The target is a LivG-like ATP-binding protein from an ABC transporter of Profftella, or possibly one domain of it. Its binding site combines exposed hydrophobic side chains with polar loops and several positive charges.

Target sequence: MTSILKIFNVTKCLNNFLVINNVNFSLKRGEILGITGNNESGKTILARIISGFIIQDKGDIFFQKKIINSFLPFKRVKLGIIHIFQNKNLFNNLSVLDNVTISILFGSNDNINLIYSRQKAFEYLKFVGLQKFFNSKINTLTRLNKQKLKLAKAFGAKPKIILLDEIMSGLNKIEVLKLAKIIEKIRNLDISILFIDKNFSAIKILVDRLLVLYRGNKIADDFPKKILSDKILLNKLS

The starting design is a helical minibinder of 75 residues: MSKKKITAKELAELLLNADKDPKSFLEAIKQLRNMPEDEAERLLGKAYGELIKYFDTEDEAYDFFHEFLIFLPPN

Predicted complex (target, then binder):
Amino acid sequence: MTSILKIFNVTKCLNNFLVINNVNFSLKRGEILGITGNNESGKTILARIISGFIIQDKGDIFFQKKIINSFLPFKRVKLGIIHIFQNKNLFNNLSVLDNVTISILFGSNDNINLIYSRQKAFEYLKFVGLQKFFNSKINTLTRLNKQKLKLAKAFGAKPKIILLDEIMSGLNKIEVLKLAKIIEKIRNLDISILFIDKNFSAIKILVDRLLVLYRGNKIADDFPKKILSDKILLNKLS
Amino acid sequence: MSKKKITAKELAELLLNADKDPKSFLEAIKQLRNMPEDEAERLLGKAYGELIKYFDTEDEAYDFFHEFLIFLPPN
């Protein structure tokens, strides 16, 4: 059983507050690991530590058995650690297809061929179910379709780990199911996923294991069904 | 003769205006690809520090900056 990411004894203090307290976990290759907790749990800080925007005070981060503690965000993205959450797109005046084409054209050293990049971009759009919107502008997309576009653009970076940070926020139940199906397809490409979210409907259908963070502590690591039936843990999630 | 080195402030401004001036943005990407990796990493860190000033929250600045990093090639 091979882990792709290991968080070992990670601790972080901000302004004299212990915001992450000796947290340990591993992400297995091809696993969807859920991380849930309330707004003060430390989920955001932990995601930023993994992506390299915050450097932990103690502990180690291993990627494919190598310590990456000193790697800044640029280097972690180049390793294939991609963080996706509610962001604004850079090229709102270009088409959906053009946005993905640019990520492929400039995200690879091997390919400067515009025709190939556009063909590949269309394949990624089909994969996420956006092929009908290829000529649309970004600002005309629904929230669900904007999230699908972020996933399609990430493929240009050749991800090995995707951190999905509250990607279900603002989606209704039907939209959650649609996005969850796409996320499951992505994992089947041997991509490992940290699913950082509070949406229990999505957690139930996607997540292999669920961690519960509470005030910077990992207080549970179990199957989602067991955690979501535990009234004591559920009270700490609200 | 071309100007030689993009500053962190100039890079931050190019990122903020990428939608309006994609040619300058793409040229900045090319410069970053041609730098030594440690120099590029330091420049990007300083550019992020300049970017924070233009956003209402650090989460928005982080999200914006991370999308740009996706355009940089793997090692």

All structures and outcomes here come from computation, not from experiment. Each round mutates the reference, the best design so far, and only an improvement replaces it.

## Round 1: D63K

The binder's D63, in helix 4, rests against the target's F85, Q86 and N87. The predicted outcome of D63K is a gain of affinity, making it the reference. K63 still touches F85, and its backbone hydrogen-bonds to N87. That bond may help, though it does not explain a preference for lysine.

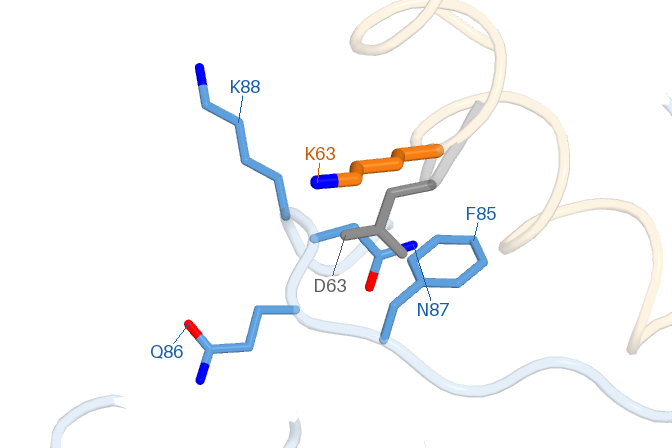
D63K beside the target's F85, Q86, N87 and K88, with the old side chain gray, the new one orange and target residues blue. In every panel, a dashed line is a polar contact in that particular model; the description keeps to bonds found in a majority of the models.

## Round 2: L69F/F71I/L72F

In the binder's helix 4, L69 touches the target's F53, P73, F74 and V77; F71 touches its L90, F91, I102 and S103; and L72 touches its F74. The L69F/F71I/L72F variant is predicted to bind more weakly than the reference. It cannot be placed reliably on the target. Reshaping so much hydrophobic surface may spoil the fit, but no single mutation can be blamed.

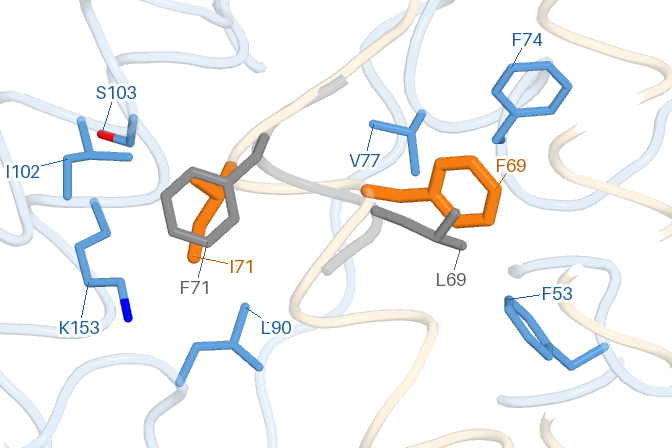
F71I and L69F near the target's F53, F74, V77, L90 and I102.

## Round 3: D59E

The binder's D59, in helix 4, forms a salt bridge with the target's R48. With D59E, the binder's hold is expected to loosen. The longer glutamate keeps that bridge, so the contacts offer no clear explanation.

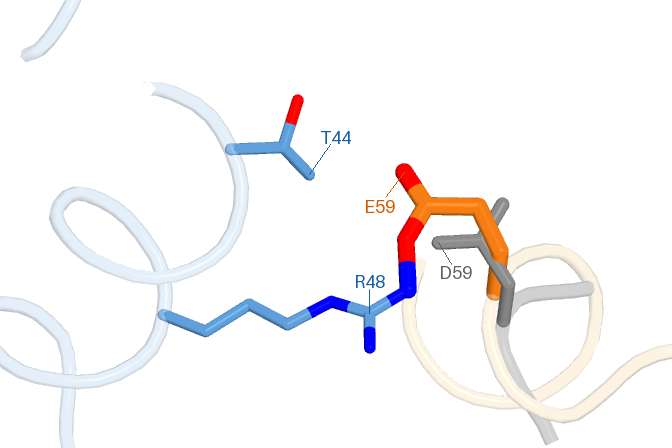
D59E beside the target's T44 and R48.

## Round 4: P22L/D59E/H66M

P22, in helix 2, touches the target's F91, and D59 pairs with its R48. H66, in helix 4, lies against the target's F85 and H83, hydrogen-bonding to the latter's backbone. The prediction for P22L/D59E/H66M is a gain of affinity, and all three are carried forward.

L22 additionally reaches the target's I102, M66 nestles against its F53, P73 and F85, and E59 only grazes R48. Since D59E alone was unfavorable, the added hydrophobic contact is the likelier benefit, though its source is not isolated.

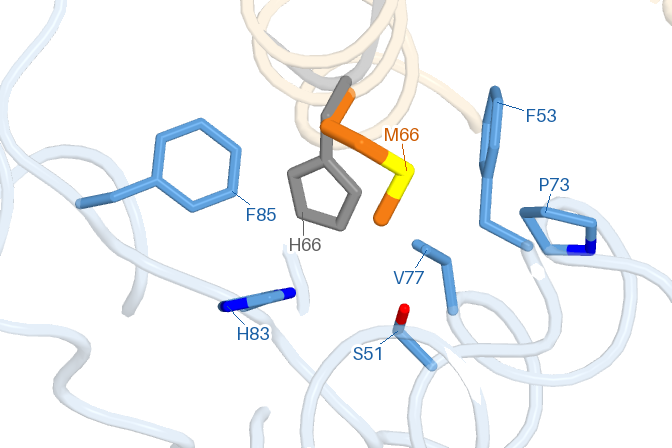
H66M among the target's F53, P73, H83 and F85.

## Round 5: R33K

R33, in helix 2, hydrogen-bonds to the target's backbone at N109 and D110. The R33K variant is predicted to show weaker binding than the reference. K33 merely brushes the target's S108, probably because lysine lacks arginine's reach and broad array of hydrogen-bond donors.

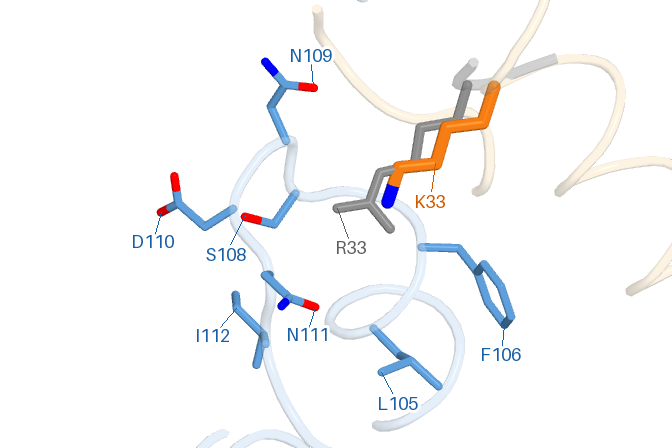
R33K near the target's F106, S108, N109 and D110.

## Round 6: F25R/P74F

F25, in helix 2, covers the target's L90 and F91, while P74, in the binder's tail, touches the target's G107, A157 and K158. With F25R/P74F, the modelled hold loosens sharply. No dependable binding arrangement emerges. A charge on a hydrophobic patch or a bulky ring in the tail could be responsible.

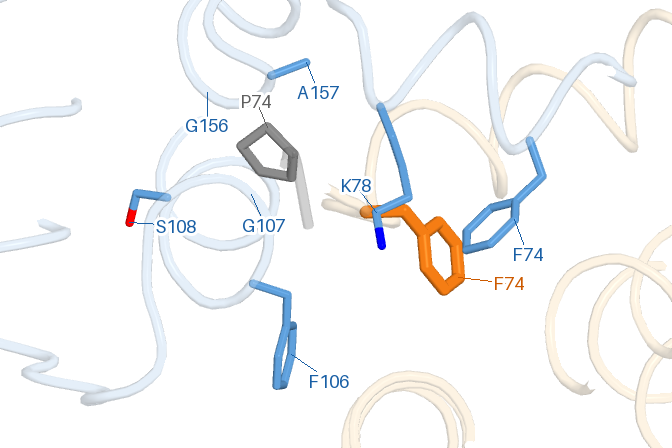
P74F laid onto the earlier design's pose, near the target's F106, G107, G156 and A157.

## Round 7: E41D/N75S

E41, in helix 3, touches the target's L72, F74 and K75, with a hydrogen bond to L72's backbone and a salt bridge to K75. The binder's N75 forms a backbone hydrogen bond with the target's K78. The predicted outcome of E41D/N75S is a loss of affinity.

D41 keeps the F74 contact but pairs with K78 instead, and S75 scarcely reaches the target. Either shorter side chain may fall short of useful partners.

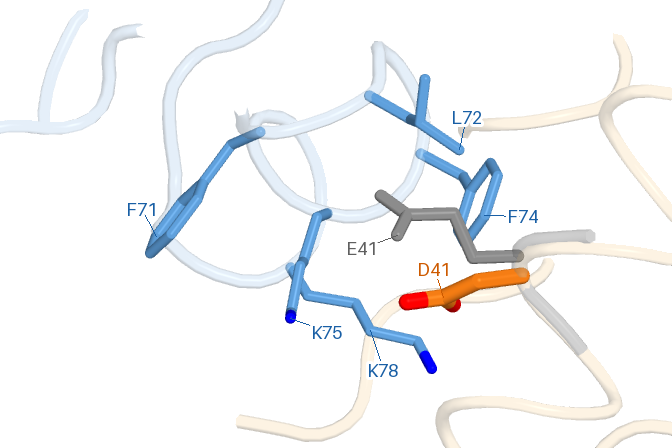
E41D near the target's L72, F74, K75 and K78.

## Round 8: L26A/E67D

L26, in helix 2, leans on the target's F106, and E67, in helix 4, forms salt bridges with its K150 and K153. The L26A/E67D variant is expected to bind on par with the reference, which stays. A26 still meets F106, while D67 only skims the lysines. Those bridges may be dispensable, or offset by changes such as the binder's F25 reaching F106.

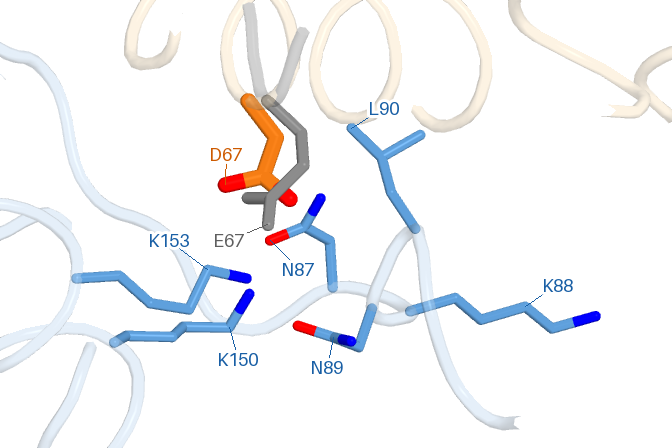
E67D near the target's N87, L90, K150 and K153.

## Round 9: F71A

The binder's F71 sits among the target's L90, F91, I102 and S103. With F71A, the hold is expected to loosen. Alanine loses L90 and F91 and hardly reaches the others, suggesting that this hydrophobic patch needs a large side chain.

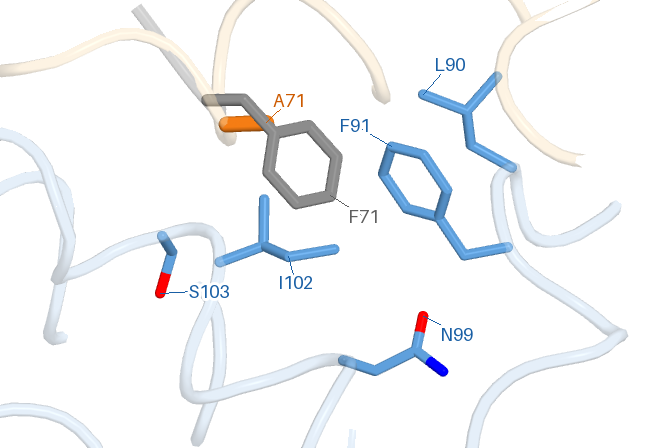
F71A facing the target's L90, F91, I102 and S103.

## Round 10: R33Y/E67T

The binder's R33 bonds to the target's backbone at N109 and D110, and E67 pairs with its K150 and K153. The prediction for R33Y/E67T is a large loss of affinity. The complex has no trustworthy modelled arrangement. Losing arginine's hydrogen bonds could contribute, as could removing the charge that D67 retained.

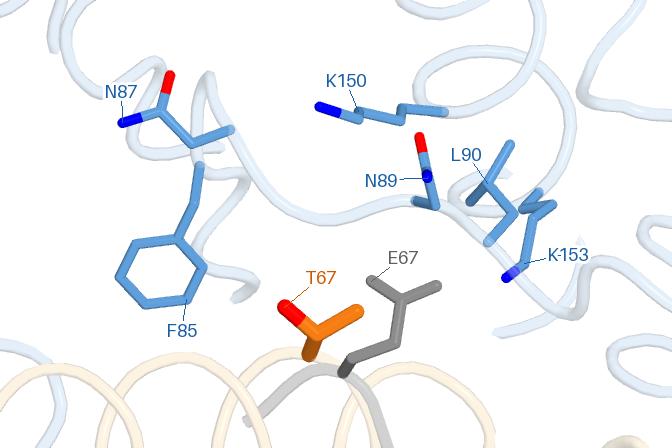
E67T near the target's N87, L90, K150 and K153.

## Round 11: L72Y

The binder's L72 rests on the target's F74. The L72Y variant is predicted to bind more weakly than the reference. Tyrosine leaves F74 for the target's K78, and a salt bridge from the binder's D38 to the target's K75 disappears. The larger, more polar ring probably fits this spot poorly.

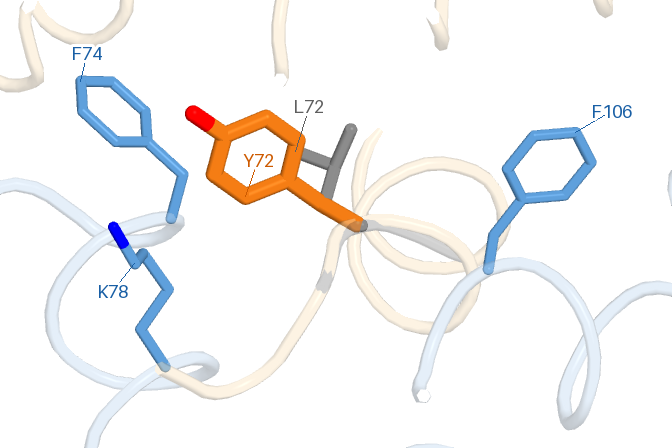
L72Y near the target's F74, K78 and F106.

## Round 12: E60D

E60, in helix 4, has no lasting contact with the target. With E60D, the hold is expected to stay about the same, and the reference stands. Aspartate also stays clear of the target, which likely explains the indifference.

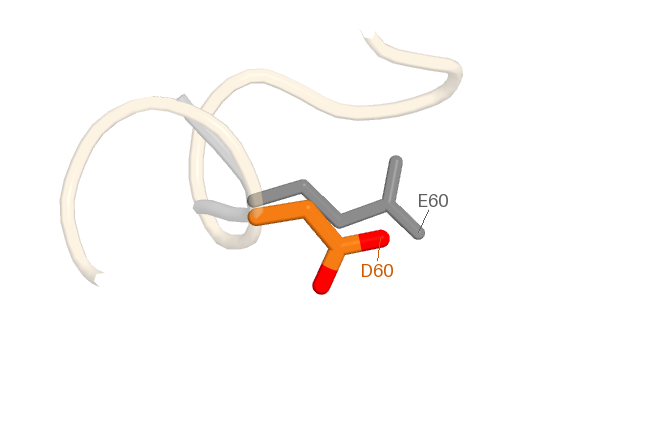
E60D, with no target residue close enough to draw.

## Round 13: L22V

The binder's L22 touches the target's F91 and I102. The predicted outcome of L22V is essentially unchanged affinity, so leucine stays. Valine keeps F91 and trades I102 for L94, apparently a comparable hydrophobic fit.

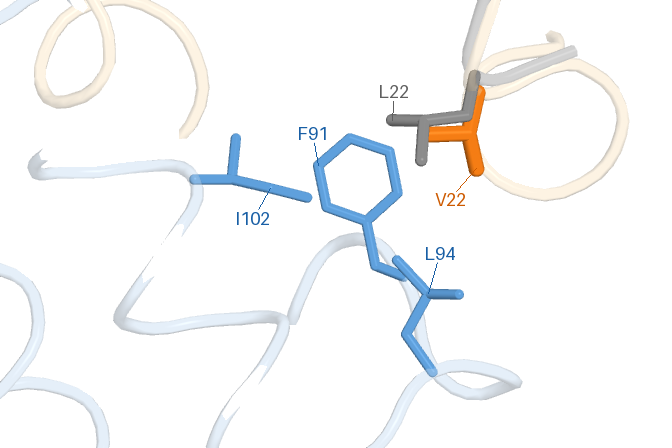
L22V beside the target's F91, L94 and I102.

## Round 14: L44F

L44, in helix 3, lies against the target's F74. The L44F variant is expected to bind far more weakly than the reference. F44 makes no steady target contact, and the binder's distant D19 loses its bonds to the target's N93. The ring may be too bulky here, shifting the whole binder.

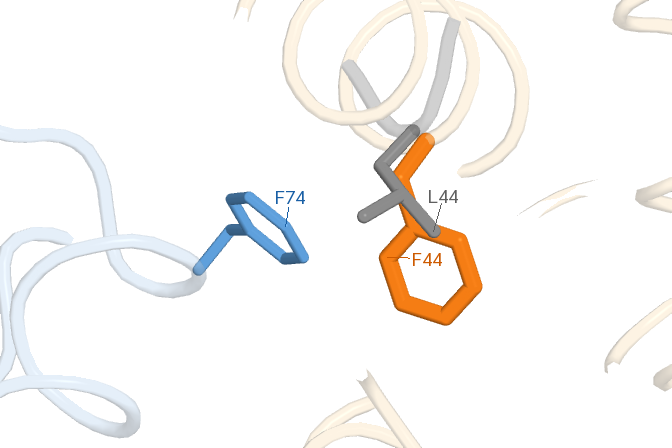
L44F beside the target's F74.

## Round 15: D19E/P73A

D19, in helix 1, touches the target's F91 and hydrogen-bonds to its N93 side chain and N92–N93 backbone. The binder's P73 just grazes the target's K78, F106 and G107. With D19E/P73A, the modelled hold tightens, giving a new reference.

E19 preserves aspartate's contacts, A73 meets the target's A157, and the binder's R33 engages the target's F106. Removing proline may let the tail settle, but neither mutation is tested alone.

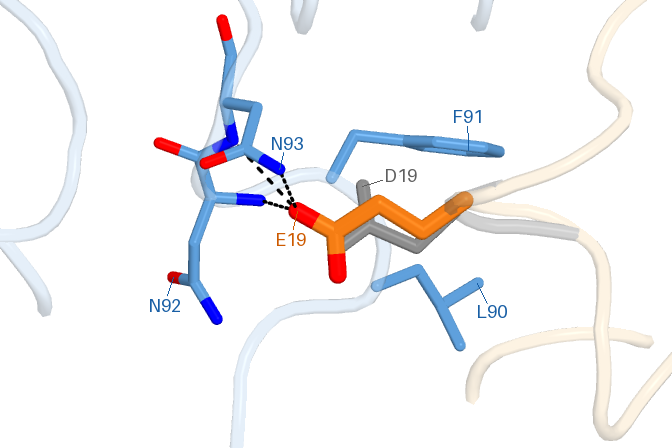
D19E beside the target's L90, F91, N92 and N93.

## Round 16: P74S

The binder's P74 now touches the target's K78. The prediction for P74S is a gain of affinity, and it is kept. Serine lies against the target's G156 and hydrogen-bonds to A157's backbone, while the binder's R33 gains a salt bridge with the target's D110. A small, flexible, polar residue seems to suit this exposed backbone.

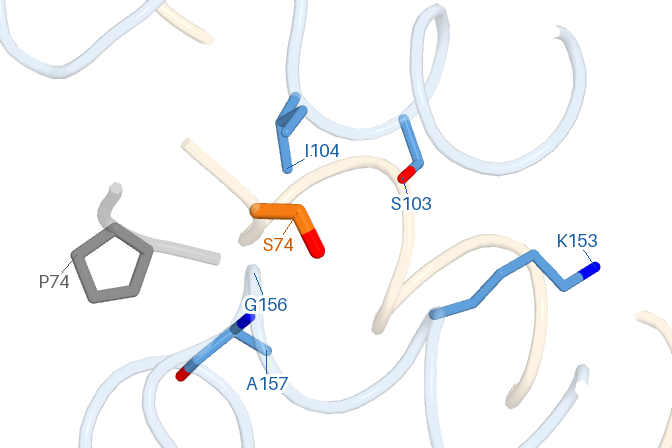
P74S near the target's K153, G156 and A157, with the old binder laid onto the new pose.

## Round 17: I29E

I29, in helix 2, presses against the target's F106. The I29E variant is predicted to show much weaker binding than the reference. No convincing placement on the target remains, probably because burying a carboxylate against an aromatic ring costs water contacts without supplying a partner.

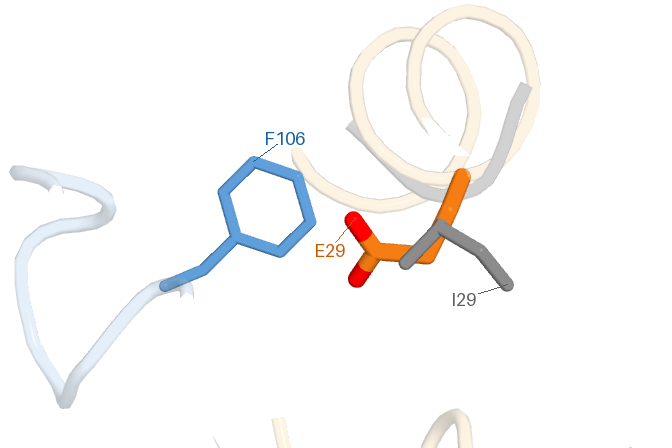
I29E laid onto the earlier design's pose, beside the target's F106.

## Round 18: F65M

F65, in helix 4, contacts the target's F53. With F65M, the hold is expected to stay about level, leaving the reference in place. Methionine also meets F53, so hydrophobic contact appears sufficient without a ring.

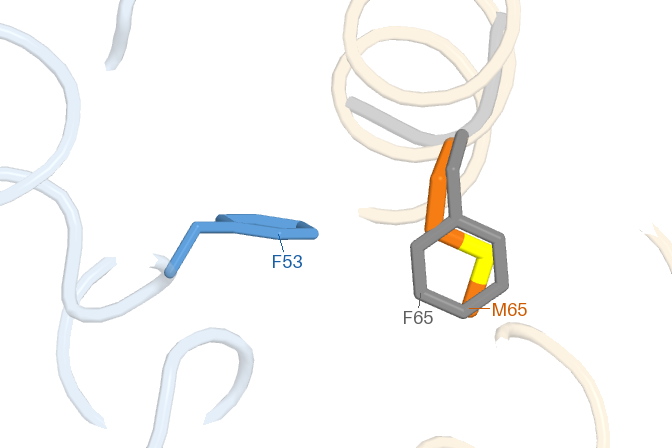
F65M beside the target's F53.

## What this target wants

The best design comes from round 16 and carries D19E/P22L/D59E/D63K/H66M/P73A/P74S. It has a confidently modelled interface and is predicted to bind far better than the start.

Final sequence: MSKKKITAKELAELLLNAEKDLKSFLEAIKQLRNMPEDEAERLLGKAYGELIKYFDTEEEAYKFFMEFLIFLASN

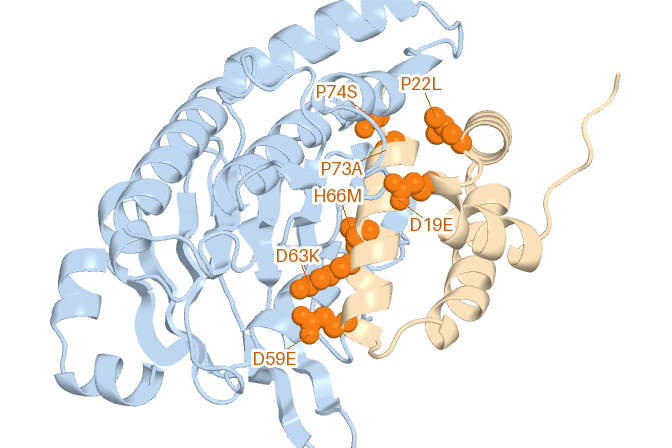
The final complex, with the target pale blue, the binder pale orange and side chains that differ from the start as orange spheres.

The predictions favor well-fitted hydrophobic cover for the target's exposed phenylalanines. On the binder, that means isoleucine at 29 against F106, leucines at 44 and 72 against F74, and a large side chain at 71 near I102. Binder position 22, facing F91, accepts leucine or valine, and 65, facing F53, accepts phenylalanine or methionine. The binder's F25, Y62, M66 and L69 complete this surface, though none is tested alone.

Around it, the predictions favor polar residues that reach the target's loops: the binder's R33 near D110, K63 near N87 and S74 at A157's backbone. Acidic residues at binder positions 19, 41 and 67 also supply polar contacts, with less certain individual value.

The changes to avoid, by these predictions, are a charge at binder position 29, bulky rings at 44 or 72, a small residue at 71 and lysine in place of R33.